Target, NAD--protein ADP-ribosyltransferase (possibly one domain of it): MHILMQCLGNKINDFNHKRVNDYIKDKLEIKDILFRGLTIEEVLSYKFEVNRRIKFKRITSFSSESHIAETFAAERYMTNVLVVLKNANVFDYSTAMIDILENLIAIEESGQTDDDKLNKLYDNLCMVDYEREFLLPINSELIVKNIYFDSKKNMHIVEME

Starting design, a 63-residue minibinder: MTEIERFAKGQLKSHRAAVREAIREVGDADPEAREALEEAEEIIEEGLDALNASADDDDDDDR

Predicted complex (target, then binder):
């Protein structure tokens, strides 16, 4: 099983971050803007203040699609706290995972396979393509540049770089 | 308690009110929907409990 498959279904929070980090740390690229809706645990663990250096001790996922992160912040985590990350050095998880899943689908379609297994692979492919995740490596340090309330989104925004 | 923590607490309270209203509206008409809403309310209460437990000052926030 490919090491990145461990990240499906949020398993990266429950698994060996070091092994995934070793895989991604030499494949990073700069991404101009990324978004993350914060869990309550993250809100409690980070004391956001302008000019504060925040250390992300674990691999942390961000989406290039603001509406995905906004939905996580408002609907899944219900904190309505959104981090906007600018010009960060990250790993394009979604592109890599699409390639892996398309290969696995081709293998399953070339042989005798369980329809349930194949459907699960397609479901995972659709979700990965929809969420467009990028991974920030272990111990990344970022500086809080701005904090404000966005009344149109009903969100507290934390901008970092 | 930080401004962001206070804001997040307010959002959780707002979600709790909406979930409680949805539970009242569903009643017993859709048991599967009601169970999902009750589970969501439990998750919200756990988040509020965590926020309240982390607060060090005496200005306990509203419930």
């Amino acid at each position: 099983m490919h090491i990145l498959m461990q990240c499906l279904g949020n398993k990266i929070n429950d698994f060996n971050h070091k092994r995934v980090n070793d895989y991604i740390k030499d494949k990073l690229e700069i991404k101009d803007i990324l978004f993350r809706g914060l869990t309550i645990e993250e809100v409690l663990s980070y004391k956001f203040e302008v000019n504060r250096r925040i250390k992300f001790k674990r691999i942390t996922s961000f989406s290039s699609e603001s509406h995905i992160a906004e939905t996580f912040a408002a609907e899944r985590y219900m904190t309505n706290v959104l981090v906007v990350l600018k010009n960060a050095n990250v790993f394009d998880y979604s592109t890599a995972m699409i390639d892996i899943l398309e290969n696995l689908i081709a293998i399953e379609e070339s042989g005798q396979t369980d329809d349930d297994k194949l459907n699960k692979l397609y479901d995972n492919l659709c979700m990965v393509d929809y969420e467009r995740e990028f991974l920030l490596p272990i111990n990344s340090e970022l500086i809080v540049k701005n904090i404000y309330f966005d009344s149109k989104k009903n969100m507290h925004i934390v901008e970092m770089e | 308690m930080t401004e962001i923590e206070r804001f997040a607490k307010g959002q959780l309270k707002s979600h709790r009110a909406a979930v409680r209203e949805a539970i009242r509206e569903v009643g017993d008409a859709d048991p599967e929907a009601r169970e999902a809403l009750e589970e969501a309310e439990e998750i919200i209460e756990e988040g509020l409990d965590a926020l309240n437990a982390s607060a060090d000052d005496d200005d306990d926030d509203d419930r």

The site on the target includes a helix bearing Ile40, Val43 and Leu44, loop residues Lys47 and Phe48, the stretch from Ala73 to Val81, and strands carrying Ile147, Phe149 and His156. The binder meets it mainly with helix 1, helped by helix 2.

Every structure and outcome here is a model's prediction, and none has been measured. Each mutant is compared with the parent sequence, the best binder so far.

## Mutant 1

With Glu5 to Asp and Leu12 to Val, would the binder hold on more firmly?

Prediction: No, less firmly. In the parent, Glu5 forms a salt bridge with target Lys47, and Leu12 rests against target Ile40 and Met78. The mutant has no reliable pose. Both helix 1 side chains get shorter, so either could be falling short of its partners.

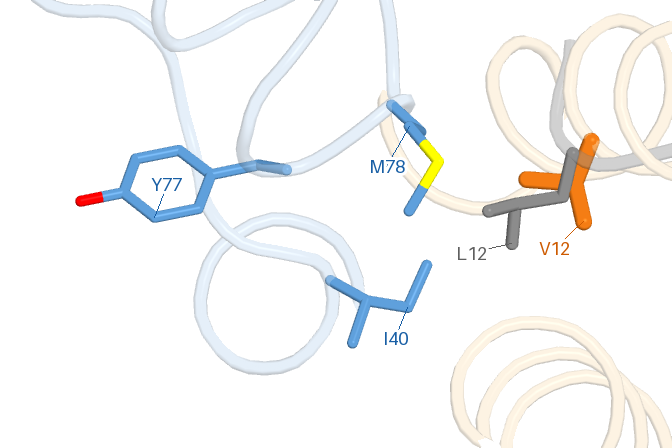
Leu12 to Val, laid onto the parent's pose near target Ile40, Tyr77 and Met78, with the old side chain gray, the new one orange and the target blue. Dashes in these pictures mark polar contacts in a single prediction; the discussion ignores those that don't recur across predictions.

## Mutant 2

How does Glu5 to Asp alone alter recognition of the target?

Prediction: Recognition worsens, and the model cannot place the binder with confidence. Asp keeps the charge but is one carbon shorter, probably too short to both pair with target Lys47 and lie against target Leu44.

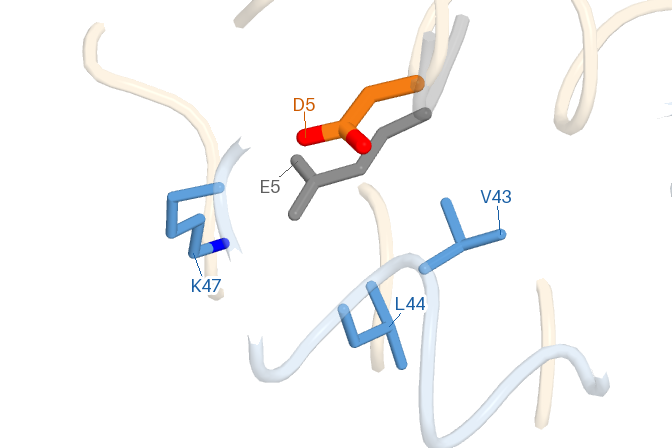
Glu5 to Asp, with target Val43, Leu44 and Lys47.

## Mutant 3

Is binding gained or reduced with Glu3 to Gly?

Prediction: Reduced, with the pose left uncertain. Glu3 only grazes target His156, so contacts explain little. Glu suits the start of a helix, and flexible glycine may loosen it.

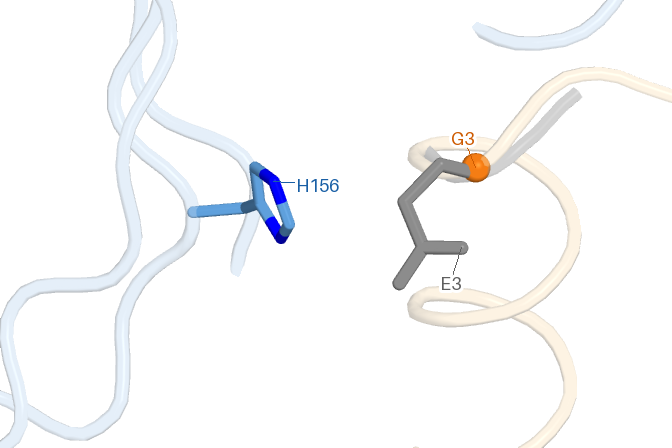
Glu3 to Gly, with target His156.

## Mutant 4

Consider His15 to Gly with Ile44 to Leu. Do they raise, lower or preserve binding?

Prediction: They lower it, and no clear pose emerges. The binder's His15 and Ile44 both touch target Met78, and His15 hydrogen-bonds to the backbone of target Ala74. Glycine has no side chain for either job, though the helix 2 edit may share the blame.

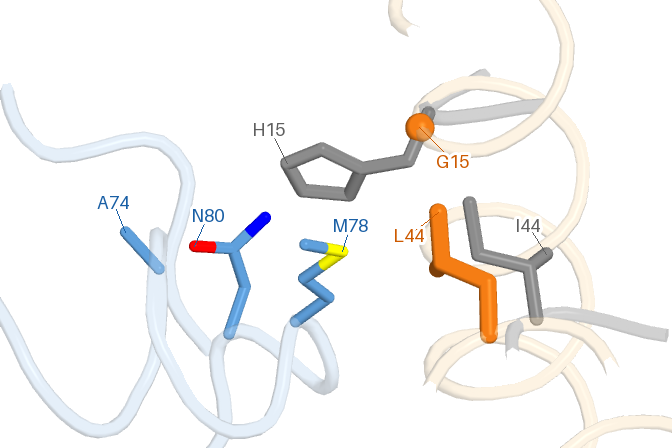
His15 to Gly and Ile44 to Leu, with target Ala74, Met78 and Asn80.

## Mutant 5

What is the impact of Ile4 to Trp on binding strength?

Prediction: It decreases. Ile4 nestles among target Phe48, Val81, Ile147 and His156, while the mutant finds no convincing fit. Tryptophan's double ring is probably too large for this mostly hydrophobic pocket.

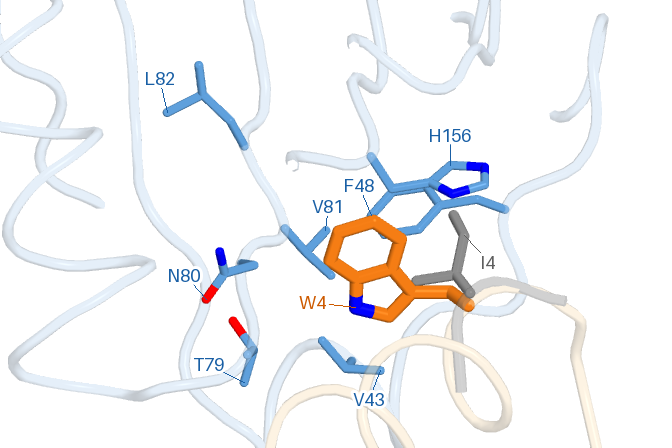
Ile4 to Trp, laid onto the parent's pose, with target Phe48, Val81 and His156.

## Mutant 6

Would Ile4 to Tyr and Leu51 to Trp give a firmer hold?

Prediction: No, a weaker one, in an uncertain orientation. Another ring replaces Ile4, and a bulky one replaces Leu51, which lies on helix 2 against target Ile40 and Leu44. Crowding at either spot could be responsible.

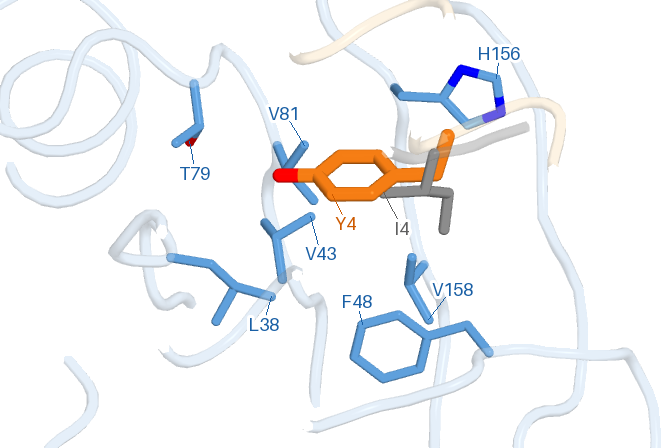
Ile4 to Tyr, laid onto the parent's pose, with target Phe48, Val81 and His156.

## Mutant 7

How does Ala8 to Val change recognition?

Prediction: Recognition improves. Ala8, on helix 1, touches target Thr79, and valine keeps that contact while reaching target Val43. Its extra methyl groups seem to fill a hydrophobic gap, outweighing contacts lost with target Ile147 and Met155. This mutant becomes the parent.

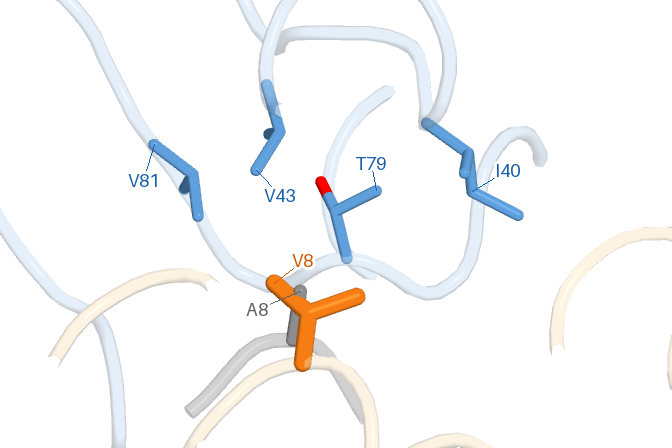
Ala8 to Val, with target Ile40, Val43, Thr79 and Val81.

## Mutant 8

Is binding gained or reduced with Phe7 to Met and Leu12 to Pro?

Prediction: Greatly reduced, with no dependable pose. The edits remove the ring that Phe7 sets against target Asn80, Phe149 and His156, and the leucine touching target Ile40. Proline also lacks a backbone NH and is likely to disrupt helix 1.

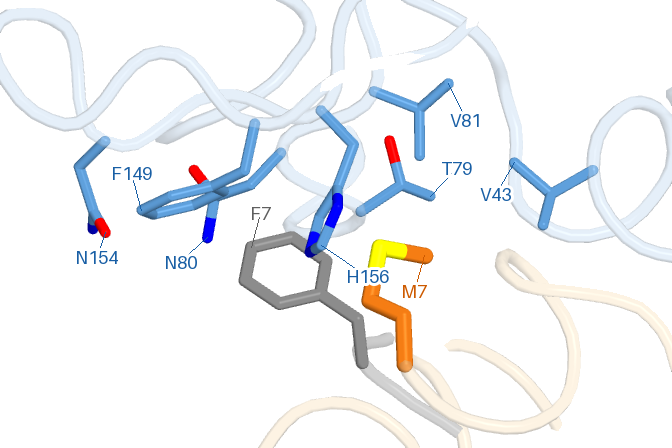
Phe7 to Met, with target Asn80, Phe149 and His156.

## Mutant 9

Take Phe7 to Leu with Ser54 to Trp. Do they raise, lower or preserve binding?

Prediction: They lower it sharply, and the docking becomes unreliable. Leucine is hydrophobic but lacks the flat face of Phe7. Ser54, on helix 2, just brushes target Leu44, and tryptophan there may add crowding.

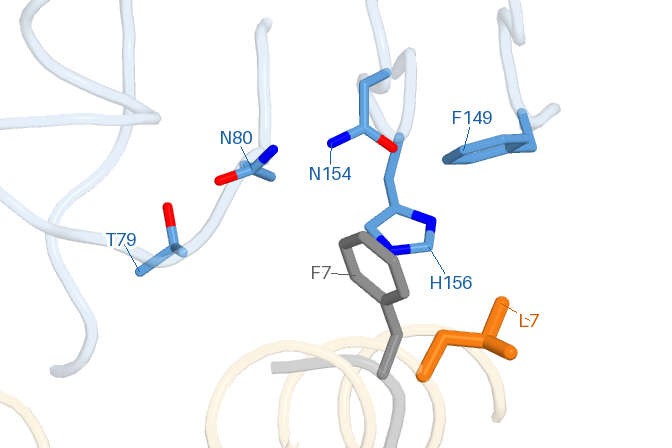
Phe7 to Leu, with target Asn80, Phe149 and His156.

## Mutant 10

What do Phe7 to Gln and Leu12 to Thr do to binding strength?

Prediction: It falls steeply, and the model settles on no trustworthy arrangement. Polar side chains probably make poor partners for target Phe149 and Ile40, which the original hydrophobic residues touch.

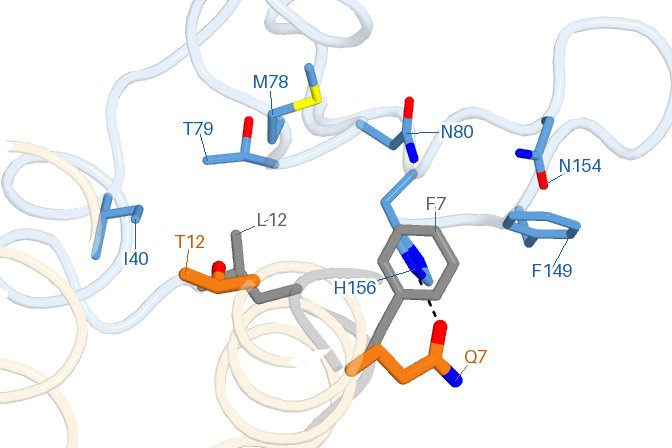
Phe7 to Gln and Leu12 to Thr, with target Ile40, Met78, Phe149 and His156.

## Mutant 11

With only Phe7 to Met, would the binder hold on more firmly?

Prediction: No, less firmly, and the pose is doubtful. A flexible chain apparently cannot replace the ring beside target Phe149 and His156. The drop is smaller than in mutant 8, suggesting that proline adds its own damage there.

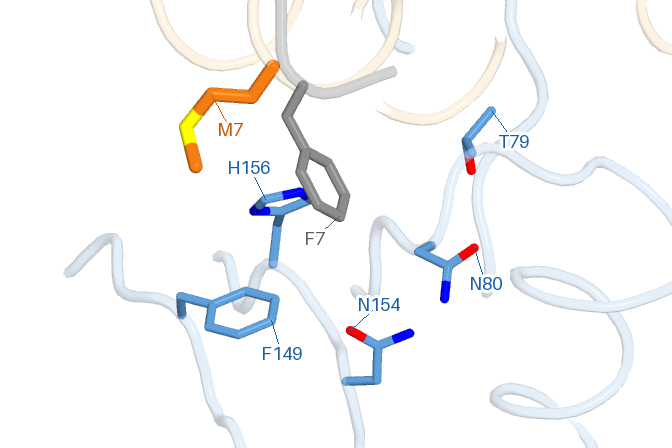
Phe7 to Met, with target Thr79, Asn80, Phe149 and His156.

## Mutant 12

How do Ile4 to Val and His15 to Lys alter recognition?

Prediction: Recognition improves. In this parent, His15 simply leans on target Met78. Lysine does too, while its long, amine-tipped chain hydrogen-bonds to target Asn80 and the Ala74 backbone. Val4 keeps target Val81 but gives up Phe48 and His156.

Elsewhere, binder Glu3 gains a hydrogen bond to target His156, while binder Leu12 loses touch with target Ile40. Neither edit can be credited alone, and both carry forward.

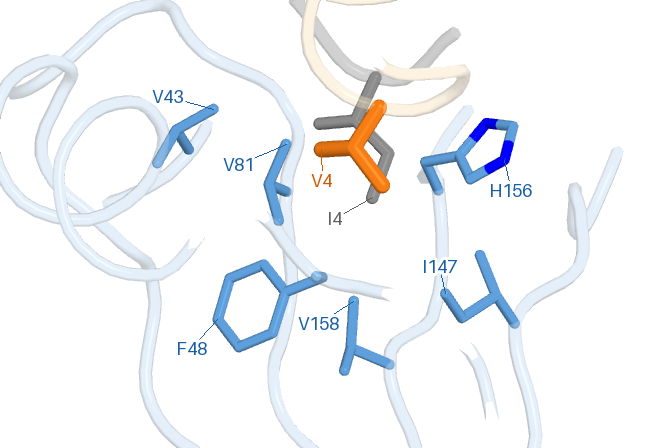
Ile4 to Val, with target Phe48, Val81, Ile147 and His156.

## Mutant 13

Is binding gained or reduced with Phe7 to Tyr and Lys15 to Gln?

Prediction: Heavily reduced, leaving no credible pose. Tyrosine adds a hydroxyl where Phe7 is surrounded by target Asn80, Val81, Phe149, Met155 and His156. Glutamine, shorter and uncharged, may miss the hydrogen bonds of Lys15. Either could account for the loss.

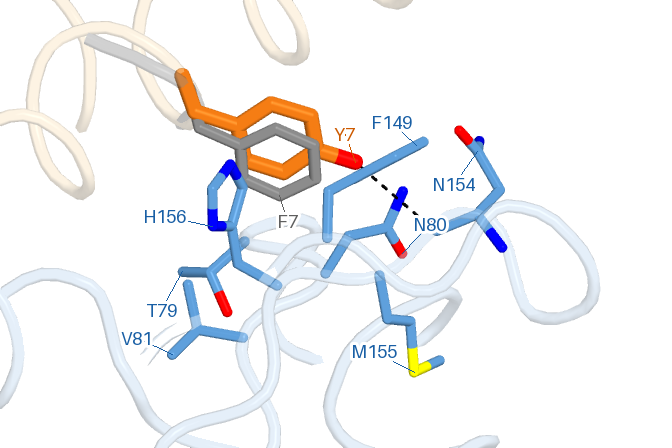
Phe7 to Tyr, with target Asn80, Val81, Phe149, Met155 and His156.

## Mutant 14

Consider Glu3 to His. Does it raise, lower or preserve binding?

Prediction: It lowers it. Glu3 now lies against target His156 and hydrogen-bonds to it, whereas histidine makes no lasting contact. Binder Ser54 also loses its hydrogen bond to target Lys47. An acidic side chain seems the better partner for His156.

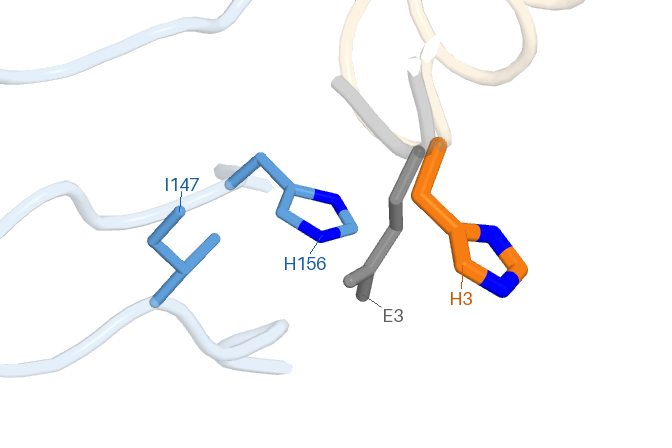
Glu3 to His, with target Ile147 and His156.

## Mutant 15

What is the impact of Lys9 to Leu and Ser14 to Ile on binding strength?

Prediction: It increases. Neither helix 1 position touches the target consistently, before or after, although binder Val4 gains contact with target Ile147. The contacts do not really explain the gain, which may come from a steadier helix. Both edits join the parent.

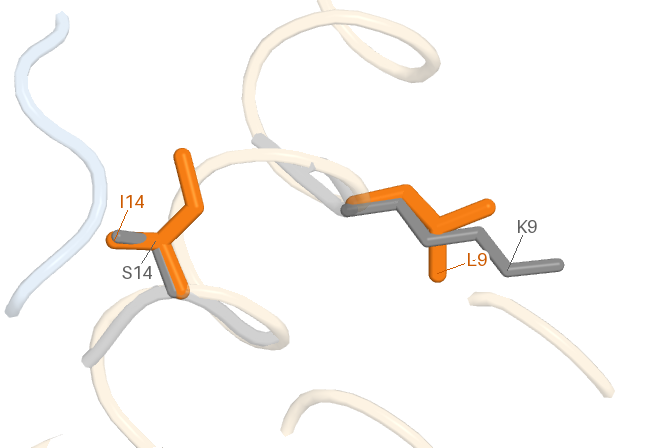
Lys9 to Leu and Ser14 to Ile, with no target residue close enough to draw.

## Mutant 16

Would Ala40 to Arg give the binder a firmer hold?

Prediction: Yes, a firmer one. Ala40, on helix 2, hardly reaches target Met78. Arginine lies along it and hydrogen-bonds to the backbone of target Glu75, apparently using both its long stem and its polar tip. Binder Ile43 also meets Met78, while binder Phe7 loses target Val81. The edit is kept.

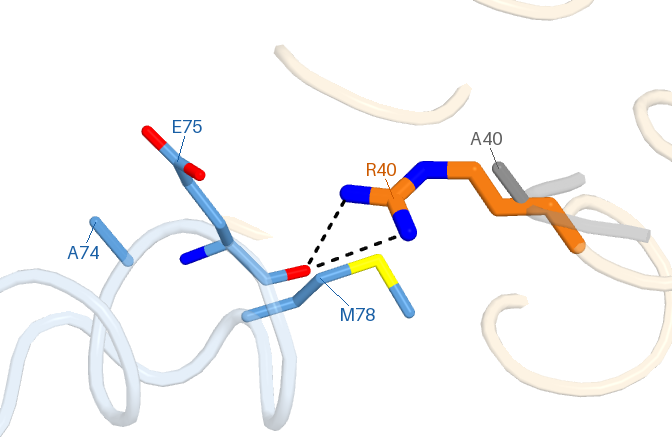
Ala40 to Arg, with target Ala74, Glu75 and Met78.

## Mutant 17

How does Leu12 to Glu affect recognition?

Prediction: Recognition worsens greatly, and the binder's placement becomes uncertain. Leu12 sits against target Ile40 and Met78 in this parent. Burying a charge between these hydrophobic side chains is probably costly.

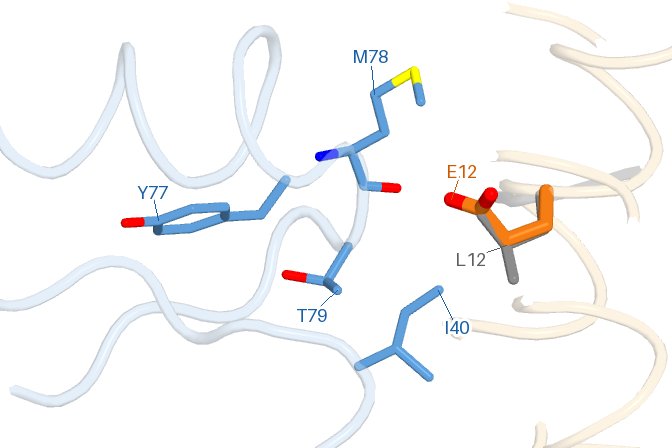
Leu12 to Glu, with target Ile40, Tyr77, Met78 and Thr79.

## Mutant 18

Is binding gained or reduced with Val4 to Ile and Leu51 to Met?

Prediction: Neither; it is about the same. Ile4 trades target Val43 for Ile147, and Met51 adds target Ile40 to its contact with Leu44. Binder Arg40 gains a salt bridge with target Glu75, but hydrogen bonds from binder Glu3 and Ser54 disappear. The changes appear to cancel, and the parent stays.

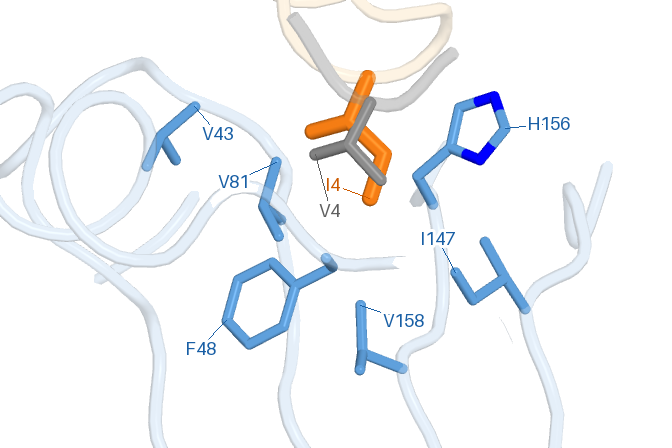
Val4 to Ile, with target Val43, Phe48, Val81 and Ile147.

## Mutant 19

Take Glu3 to Lys with Arg40 to Met. Do they raise, lower or preserve binding?

Prediction: They lower it. Lys3 loses contact with target His156. Met40 still touches target Met78, but cannot donate arginine's hydrogen bond to the target Glu75 backbone. Either loss could matter.

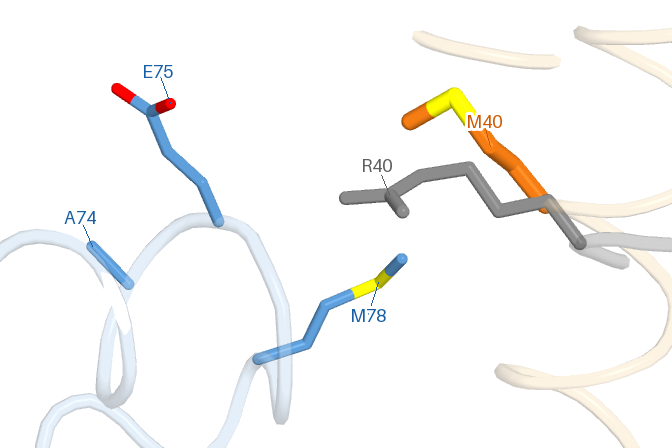
Arg40 to Met, with target Ala74, Glu75 and Met78.

## The final design

The best design is mutant 16: MTEVERFVLGQLKIKRAAVREAIREVGDADPEAREALEEREEIIEEGLDALNASADDDDDDDR

It carries Ile4 to Val, Ala8 to Val, Lys9 to Leu, Ser14 to Ile, His15 to Lys and Ala40 to Arg. Its predicted binding is far better than the starting design's, and its interface is modelled with confidence.

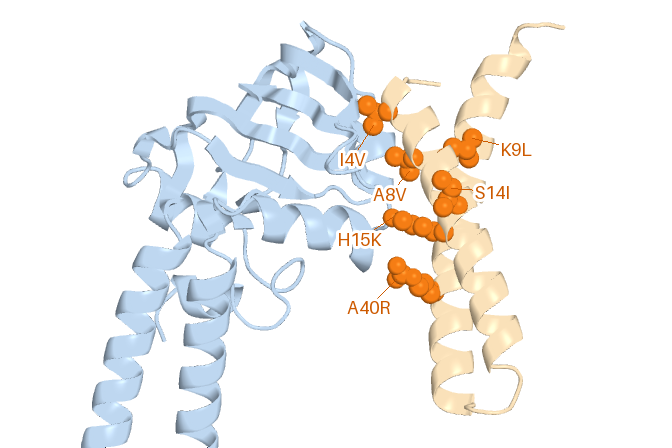
The final complex, with the target pale blue, the binder pale orange and the side chains that differ from the start as orange spheres.

## What this target wants

The predictions favor a closely fitted hydrophobic face on binder helix 1. That means Val or Ile at position 4 by target Phe48 and Val81, Phe7 against target Phe149 and His156, Val8 by target Val43 and Thr79, and Leu12 against target Ile40 and Met78. On helix 2, Ile43 and Ile44 help cover target Met78, and Leu or Met at position 51 meets target Leu44.

Around that core, they favor long, charged side chains: Glu3 for target His156, Glu5 for target Lys47, Lys15 for target Asn80 and the Ala74 backbone, and Arg40 for the target Glu75 backbone. Lys15 is supported only as part of a pair of edits, as are Leu9 and Ile14 away from the interface.

The predictions argue against large rings at binder position 4, replacing Glu3 or Phe7, shortening Glu5, putting a charge at position 12, and introducing glycine or proline into helix 1.